# Tuning a minibinder against a YdgH/BhsA/McbA-like protein

The target is a YdgH/BhsA/McbA-like domain-containing protein from Enterobacterales.

Target sequence: MKTYTIATTLALLLSATSAFAASQIDARQAMDQQRIGAVRIQIPNGTLEQAVDALAQKTTQQGGNYFQITSIGSTGMGSNTTATAEIYK

Starting binder: DNPPPGSPGSPLSFVEFLDFVRSLGAKYFPHNPKAFEKFRAKMIRYYRRNAKKKSAAEMVNEITTMAKEFAAAQ

This is the structural model for those sequences.
């Protein structure tokens, strides 16, 4: 009989922490939601996927359930990817 | 001939578009290459119709919605 059962249970709880990222919505879907604010991110040499994921994480950090991207792309002379989104409950 | 830097309405390049569609393929169709190929073909047609008319943000939002809907219908 092994004494490690409690440690195994704790590891399973930790692996479930990524399930609650905010959902990306479009402008039509956003009409049905309550706006709570806006977020902005910058990623040096970032991809669109990385920018969208960063917006999702920041939306969750501010208590939002949904985000609608309002701008995304390079900010001029560099490869810095910038994105903004409106966030919603 | 001084366009504003960091314009949020900048067009989505075809290279960026294909990379984003590929990333959605990995997310929504990880074990279904036939569904991904159908989705990718639909997105290329969408890009051709809309790239001159829609901002990068509009297209990224809409492509993501279409990926979710297409995956749910499989």
């Amino acid at each position: 009989m092994k004494t490690y059962t409690i440690a195994t249970t704790l590891a399973l709880l930790l692996s479930a922490t990524s399930a609650f990222a905010a959902s990306q919505i479009d402008a039509r879907q956003a009409m049905d939601q309550q706006r709570i604010g806006a977020v902005r991110i910058q990623i040096p040499n970032g991809t669109l996927e990385q920018a969208v994921d960063a917006l999702a994480q920041k939306t969750t950090q501010q208590g939002g359930n949904y985000f609608q991207i309002t701008s995304i792309g390079s900010t001029g002379m560099g490869s810095n990817t910038t994105a903004t989104a409106e966030i919603y409950k | 001939d001084n366009p504003p830097p960091g314009s949020p309405g900048s067009p989505l390049s075809f290279v960026e578009f294909l990379d984003f569609v590929r990333s959605l393929g990995a997310k929504y169709f990880p074990h279904n290459p036939k569904a991904f190929e159908k989705f990718r073909a639909k997105m290329i047609r969408y890009y051709r119709r809309n790239a001159k008319k829609k901002s990068a943000a509009e297209m990224v939002n809409e492509i993501t919605t279409m990926a979710k809907e297409f995956a749910a219908a499989q």

Every structure and outcome here is computed, and none comes from a binding experiment.

## The binder's first and third helices

What does K68R do in helix 3 of the starting binder, our initial template?

Result: The predicted effect is negative, so lysine stays. Both residues hydrogen-bond to the backbone of target Q24, leaving the difference unexplained.

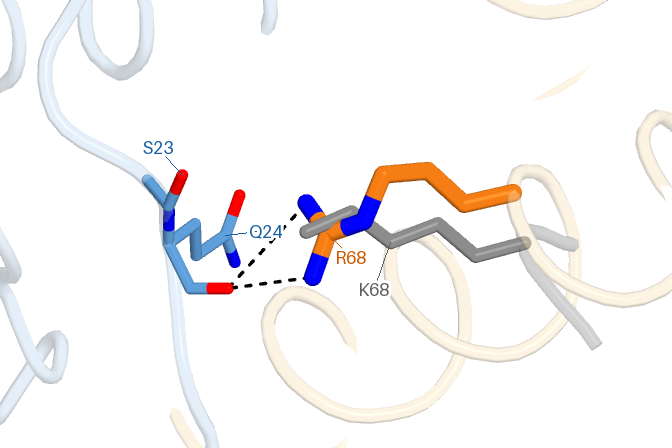
K68R beside target S23 and Q24, with the old side chain gray, the new one orange and target residues blue. Dashes in these pictures mark polar contacts in a single prediction; the text follows the consensus of the predictions, so the two can differ.

How does E16W in helix 1 fare with V60M and N61R in helix 3?

Result: A large predicted loss, with no reliable binding pose. In the template, E16 grazes target L48, V60 makes a backbone hydrogen bond to target Q24, and N61 hydrogen-bonds to target Q24 and the I69 backbone. The larger replacements may crowd the interface, but their effects cannot be separated.

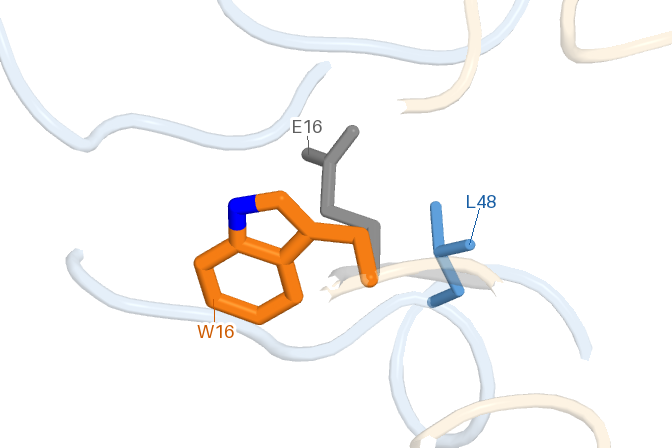
E16W near target L48, overlaid on the template's pose.

What about D19L in helix 1, together with A57Y and N61I in helix 3?

Result: This variant is far inferior by the score, and its placement is uncertain. Binder D19 only brushes target T47, but A57 lies against target I69, T70 and S71, where tyrosine may not fit. Isoleucine also lacks the hydrogen-bonding amide of N61.

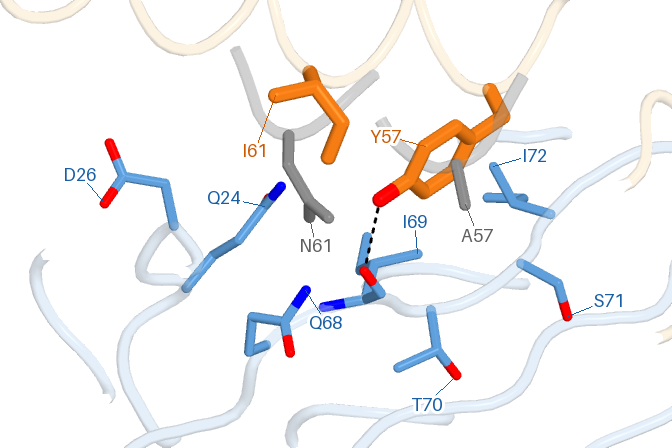
A57Y and N61I with target Q24, D26 and Q68 through I72.

What happens when F20I in helix 1 joins A56E and V60E in helix 3?

Result: The trio is predicted to impair binding severely, and no dependable pose emerges. Binder F20 normally rests on target L48, E49 and V52, while A56 skims target I72. Removing the ring and bringing charges near hydrophobic surface could both be costly.

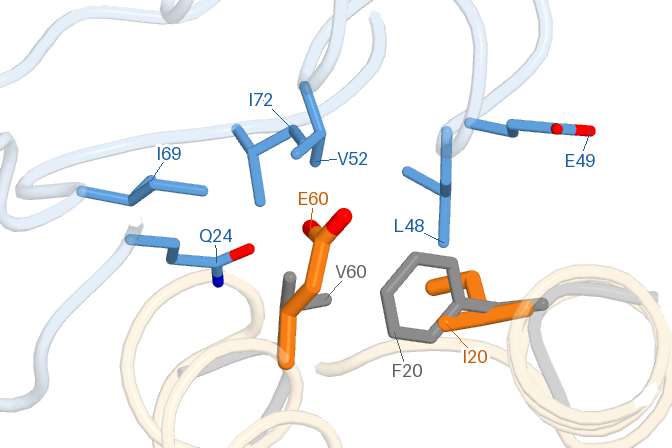
V60E and F20I overlaid on the template's pose, near target Q24, L48, V52 and I72.

## Around the target's helix at E49

Does K27R in binder helix 1 make a difference?

Result: A predicted gain, and R27 enters the template. Lysine forms a salt bridge with target D53, whereas arginine bridges both E49 and D53. Its broad, positively charged tip seems well suited to spanning acids a helical turn apart.

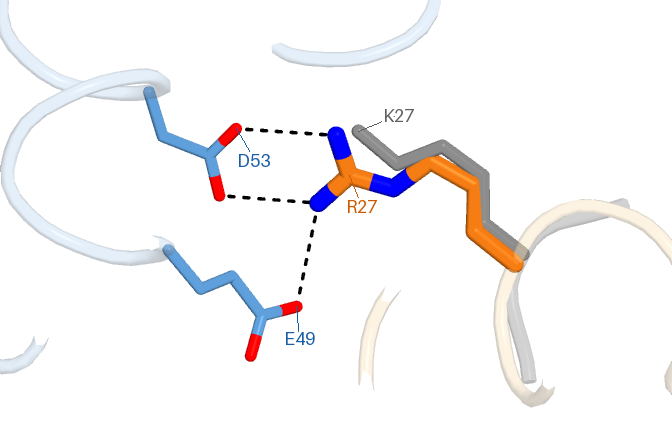
K27R with target E49 and D53.

How does S23N, one turn away on the binder, compare?

Result: The predicted effect is strongly negative. Asparagine keeps serine's packing against target E49 and adds a hydrogen bond to it, but binder F20 loses contact with target V52. The new bond may come at the expense of hydrophobic packing in this template.

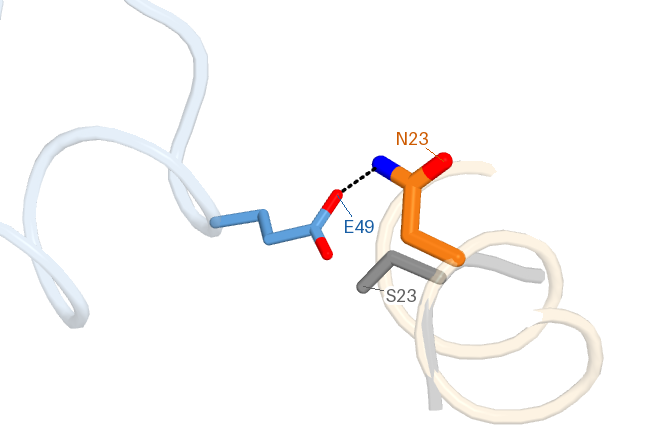
S23N beside target E49.

What does S7G do in the binder's opening loop?

Result: The score is essentially unchanged, and S7 stays. Neither serine nor glycine makes lasting contact with the target.

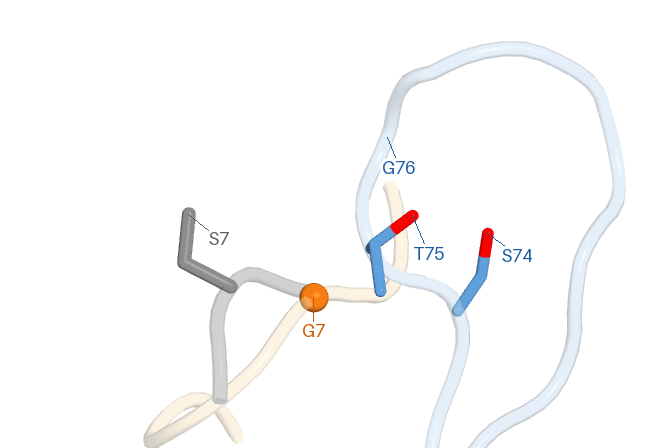
S7G with target S74, T75 and G76.

What follows from F20Y and R27Y in helix 1, plus E62K in helix 3?

Result: This step brings a large predicted loss. Binder Y20 retains the ring's packing and adds a hydrogen bond to target Q24, while position 62 still only grazes target D26. Y27, however, gives up the salt bridges to target E49 and D53, a plausible cost that this step does not isolate.

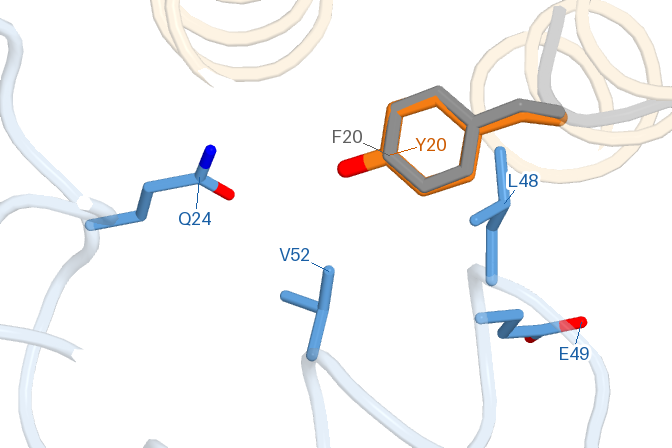
F20Y among target Q24, L48, E49 and V52.

## The target's D26 loop and the binder's periphery

What is the effect of T65V in helix 3?

Result: It is predicted to improve binding and is carried forward. In the current template, T65 hydrogen-bonds to target Q29. Valine, similar in size but with a methyl replacing the hydroxyl, nestles against target I25, D26 and Q29. Packing appears to be worth more here than the polar bond.

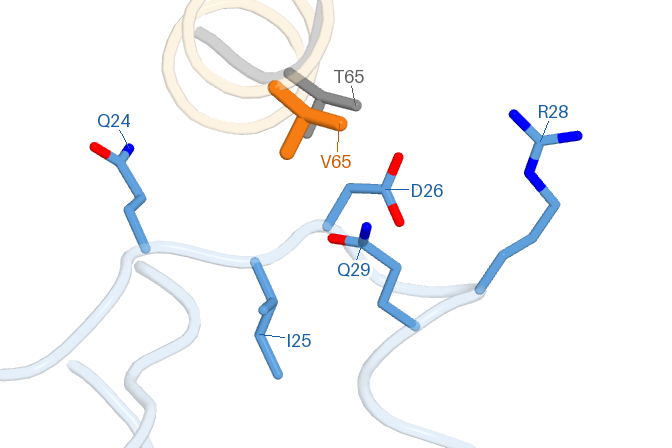
T65V with target I25, D26, Q29 and their neighbors.

Does K52R in helix 2 matter?

Result: The predicted effect is neutral, so the template stands. Neither side chain steadily engages the target.

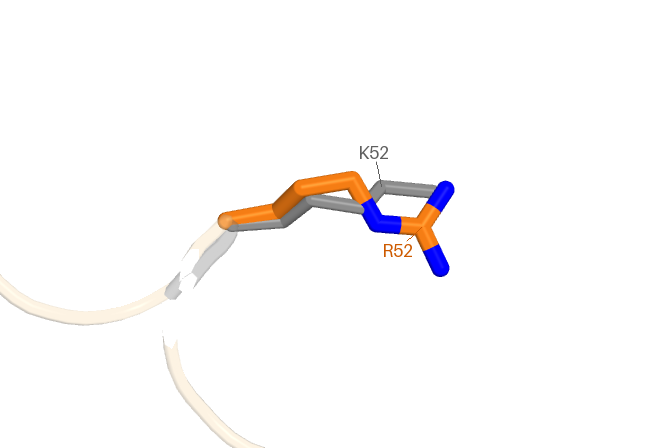
K52R, with no target residue close enough to draw.

And N2P, near the binder's N-terminus?

Result: The score holds about level, and N2 is retained. Proline restricts the backbone, but this loop position has no persistent target contact either way.

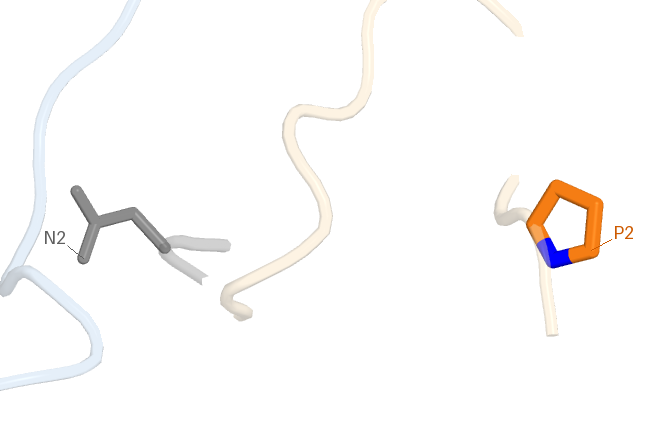
N2P, with the old binder overlaid on the new pose and no target residue nearby.

How do L12M in the loop, R27D in helix 1 and N61D in helix 3 fare together?

Result: They are far inferior by the score, with no trustworthy pose. Binder L12 hardly reaches target L48, but R27 pairs with target E49 and D53, and N61 sits against target D26, Q68 and I69. Both new aspartates would face acidic residues, so repulsion is a reasonable suspect.

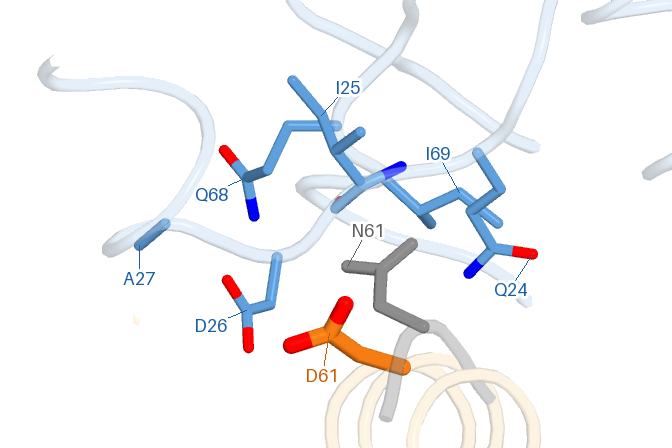
N61D with target Q24 through A27, Q68 and I69.

What does reversing a charge in helix 3 with E62R do?

Result: A large predicted loss. Glutamate scarcely contacts target D26, while arginine forms a salt bridge with it. That looks favorable, so the contacts do not explain the outcome.

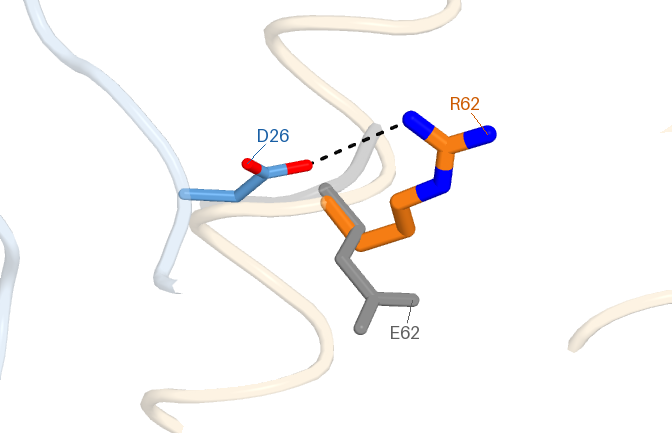
E62R beside target D26.

What if R27A in helix 1 accompanies A56S and N61Q in helix 3?

Result: The predicted effect is sharply negative, and the binder cannot be placed reliably. Alanine cannot bridge target E49 and D53, and serine adds polarity near target I72. Glutamine keeps the amide of N61, but its extra length may misalign the bonds to target Q24 and I69. Any of these could contribute.

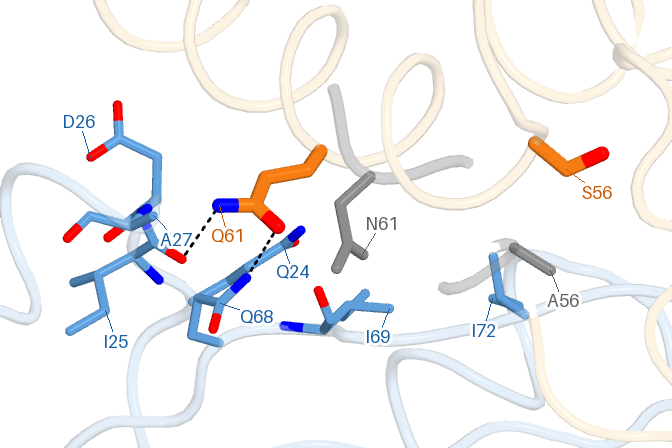
N61Q and A56S near target Q24, D26, I69 and I72.

Does K53R in helix 2 shift the prediction?

Result: There is no appreciable change, and lysine remains. Both residues lack a stable contact with the target.

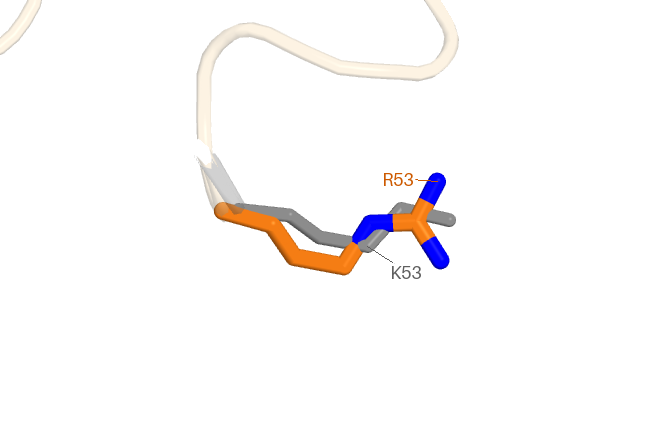
K53R, with the old binder superimposed on the new pose and no target residue in range.

What comes of P3Y in the loop with V15S and S23N in helix 1?

Result: The variant roughly ties with the template and is not adopted. Binder positions 3 and 15 have no consistent target contact before or after, and N23 again adds a hydrogen bond to target E49. Since S23N alone gives a large predicted loss in an earlier template, its effect apparently depends on context.

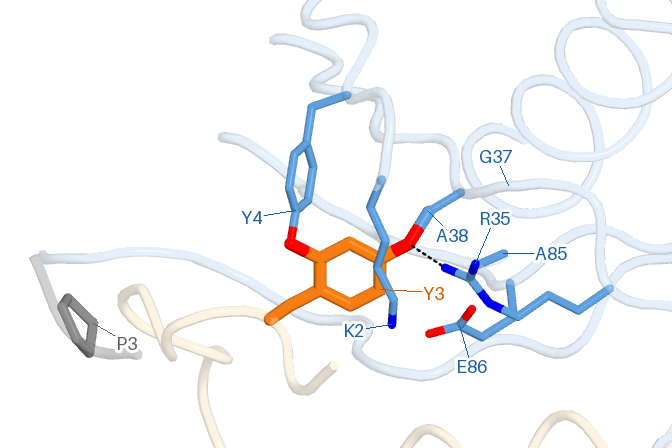
P3Y with target residues including K2, Y4, R35 and E86, the old binder overlaid on the new pose.

How does E62K in helix 3 behave on its own?

Result: It is predicted to impair binding greatly. Like arginine, lysine turns a glancing contact with target D26 into a salt bridge. Binder E62 may have a role these contacts miss, and its replacement could also have contributed to the predicted loss with F20Y and R27Y.

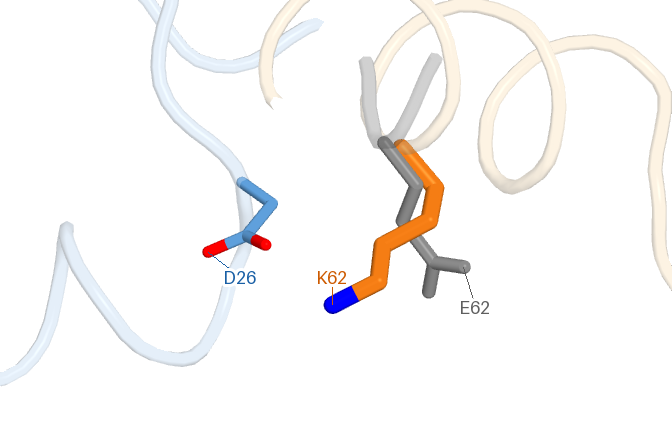
E62K next to target D26.

## Helix 3 against target L48, I72 and Q24

What does A56W do in binder helix 3?

Result: Tryptophan is far inferior by the score. It lies against target L48 and I72, where alanine only skims I72. The added contact does not account for the outcome, though so bulky a ring might disturb how the helix sits.

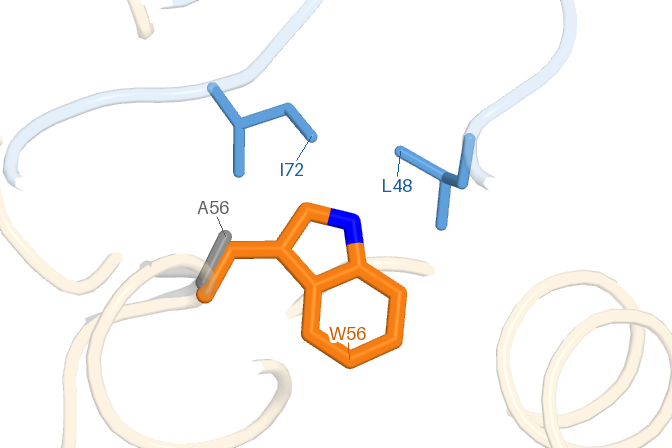
A56W with target L48 and I72.

How do V60L, T64H and K68R, along one face of helix 3, work together?

Result: A predicted gain, and all three join the template. Binder L60 keeps the backbone hydrogen bond to target Q24 and newly reaches target L48 and I72. H64 preserves threonine's hydrogen bonding and packing with target Q24, and R68 still bonds to that residue's backbone. Leucine's added hydrophobic contact is a plausible cause, but V60L is never tested alone, and K68R alone is inferior by the score in the starting binder.

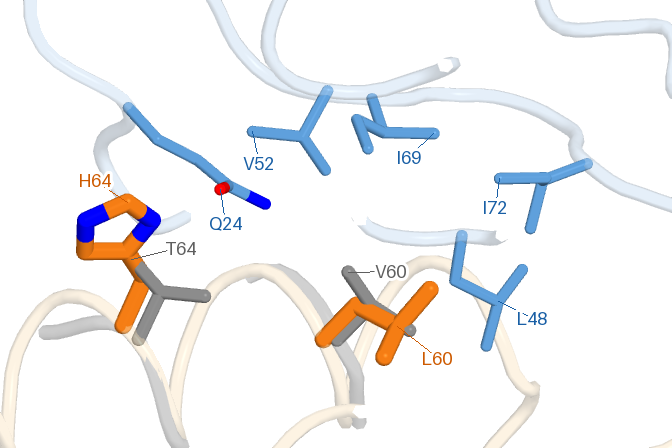
V60L and T64H with target Q24, L48, V52, I69 and I72.

## The interface as a whole

The best design carries K27R, V60L, T64H, T65V and K68R. It is far superior to the start by the score, and its interface is predicted with confidence.

Final binder: DNPPPGSPGSPLSFVEFLDFVRSLGARYFPHNPKAFEKFRAKMIRYYRRNAKKKSAAEMLNEIHVMAREFAAAQ

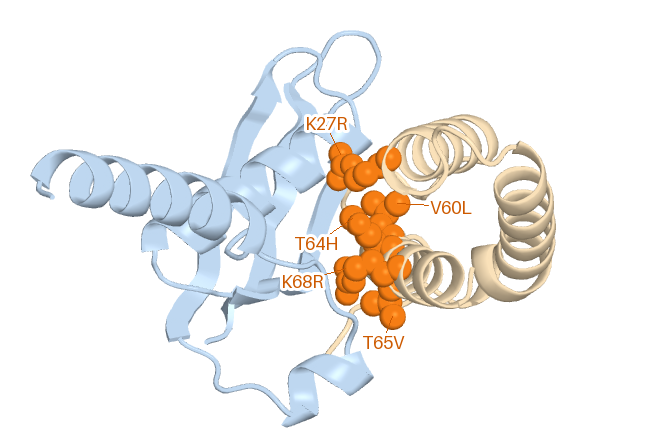
The final complex, with the target pale blue, the binder pale orange and the changed side chains as orange spheres.

On binder helix 1, the predictions favor arginine at 27 to span target E49 and D53. The best design also keeps aromatic F20 against target L48 and V52, and small S23 beside target E49.

On helix 3, they favor valine at 65 against target I25, D26 and Q29. They also favor leucine at 60, reaching target L48 and I72, in combination with H64 and R68 as hydrogen-bond partners for target Q24. Small A57 and the short amide of N61 look worth preserving along the target strand at I69. Every variant replacing N61 lacks a reliable pose, although each carries other substitutions too.

The predictions disfavor tryptophan at binder position 56, positive charge at 62, and combinations that remove the positive charge at 27. Substitutions at positions without target contacts offer little, and an extra contact is not enough by itself: a new hydrogen bond, salt bridge or packed ring can each accompany a large predicted loss.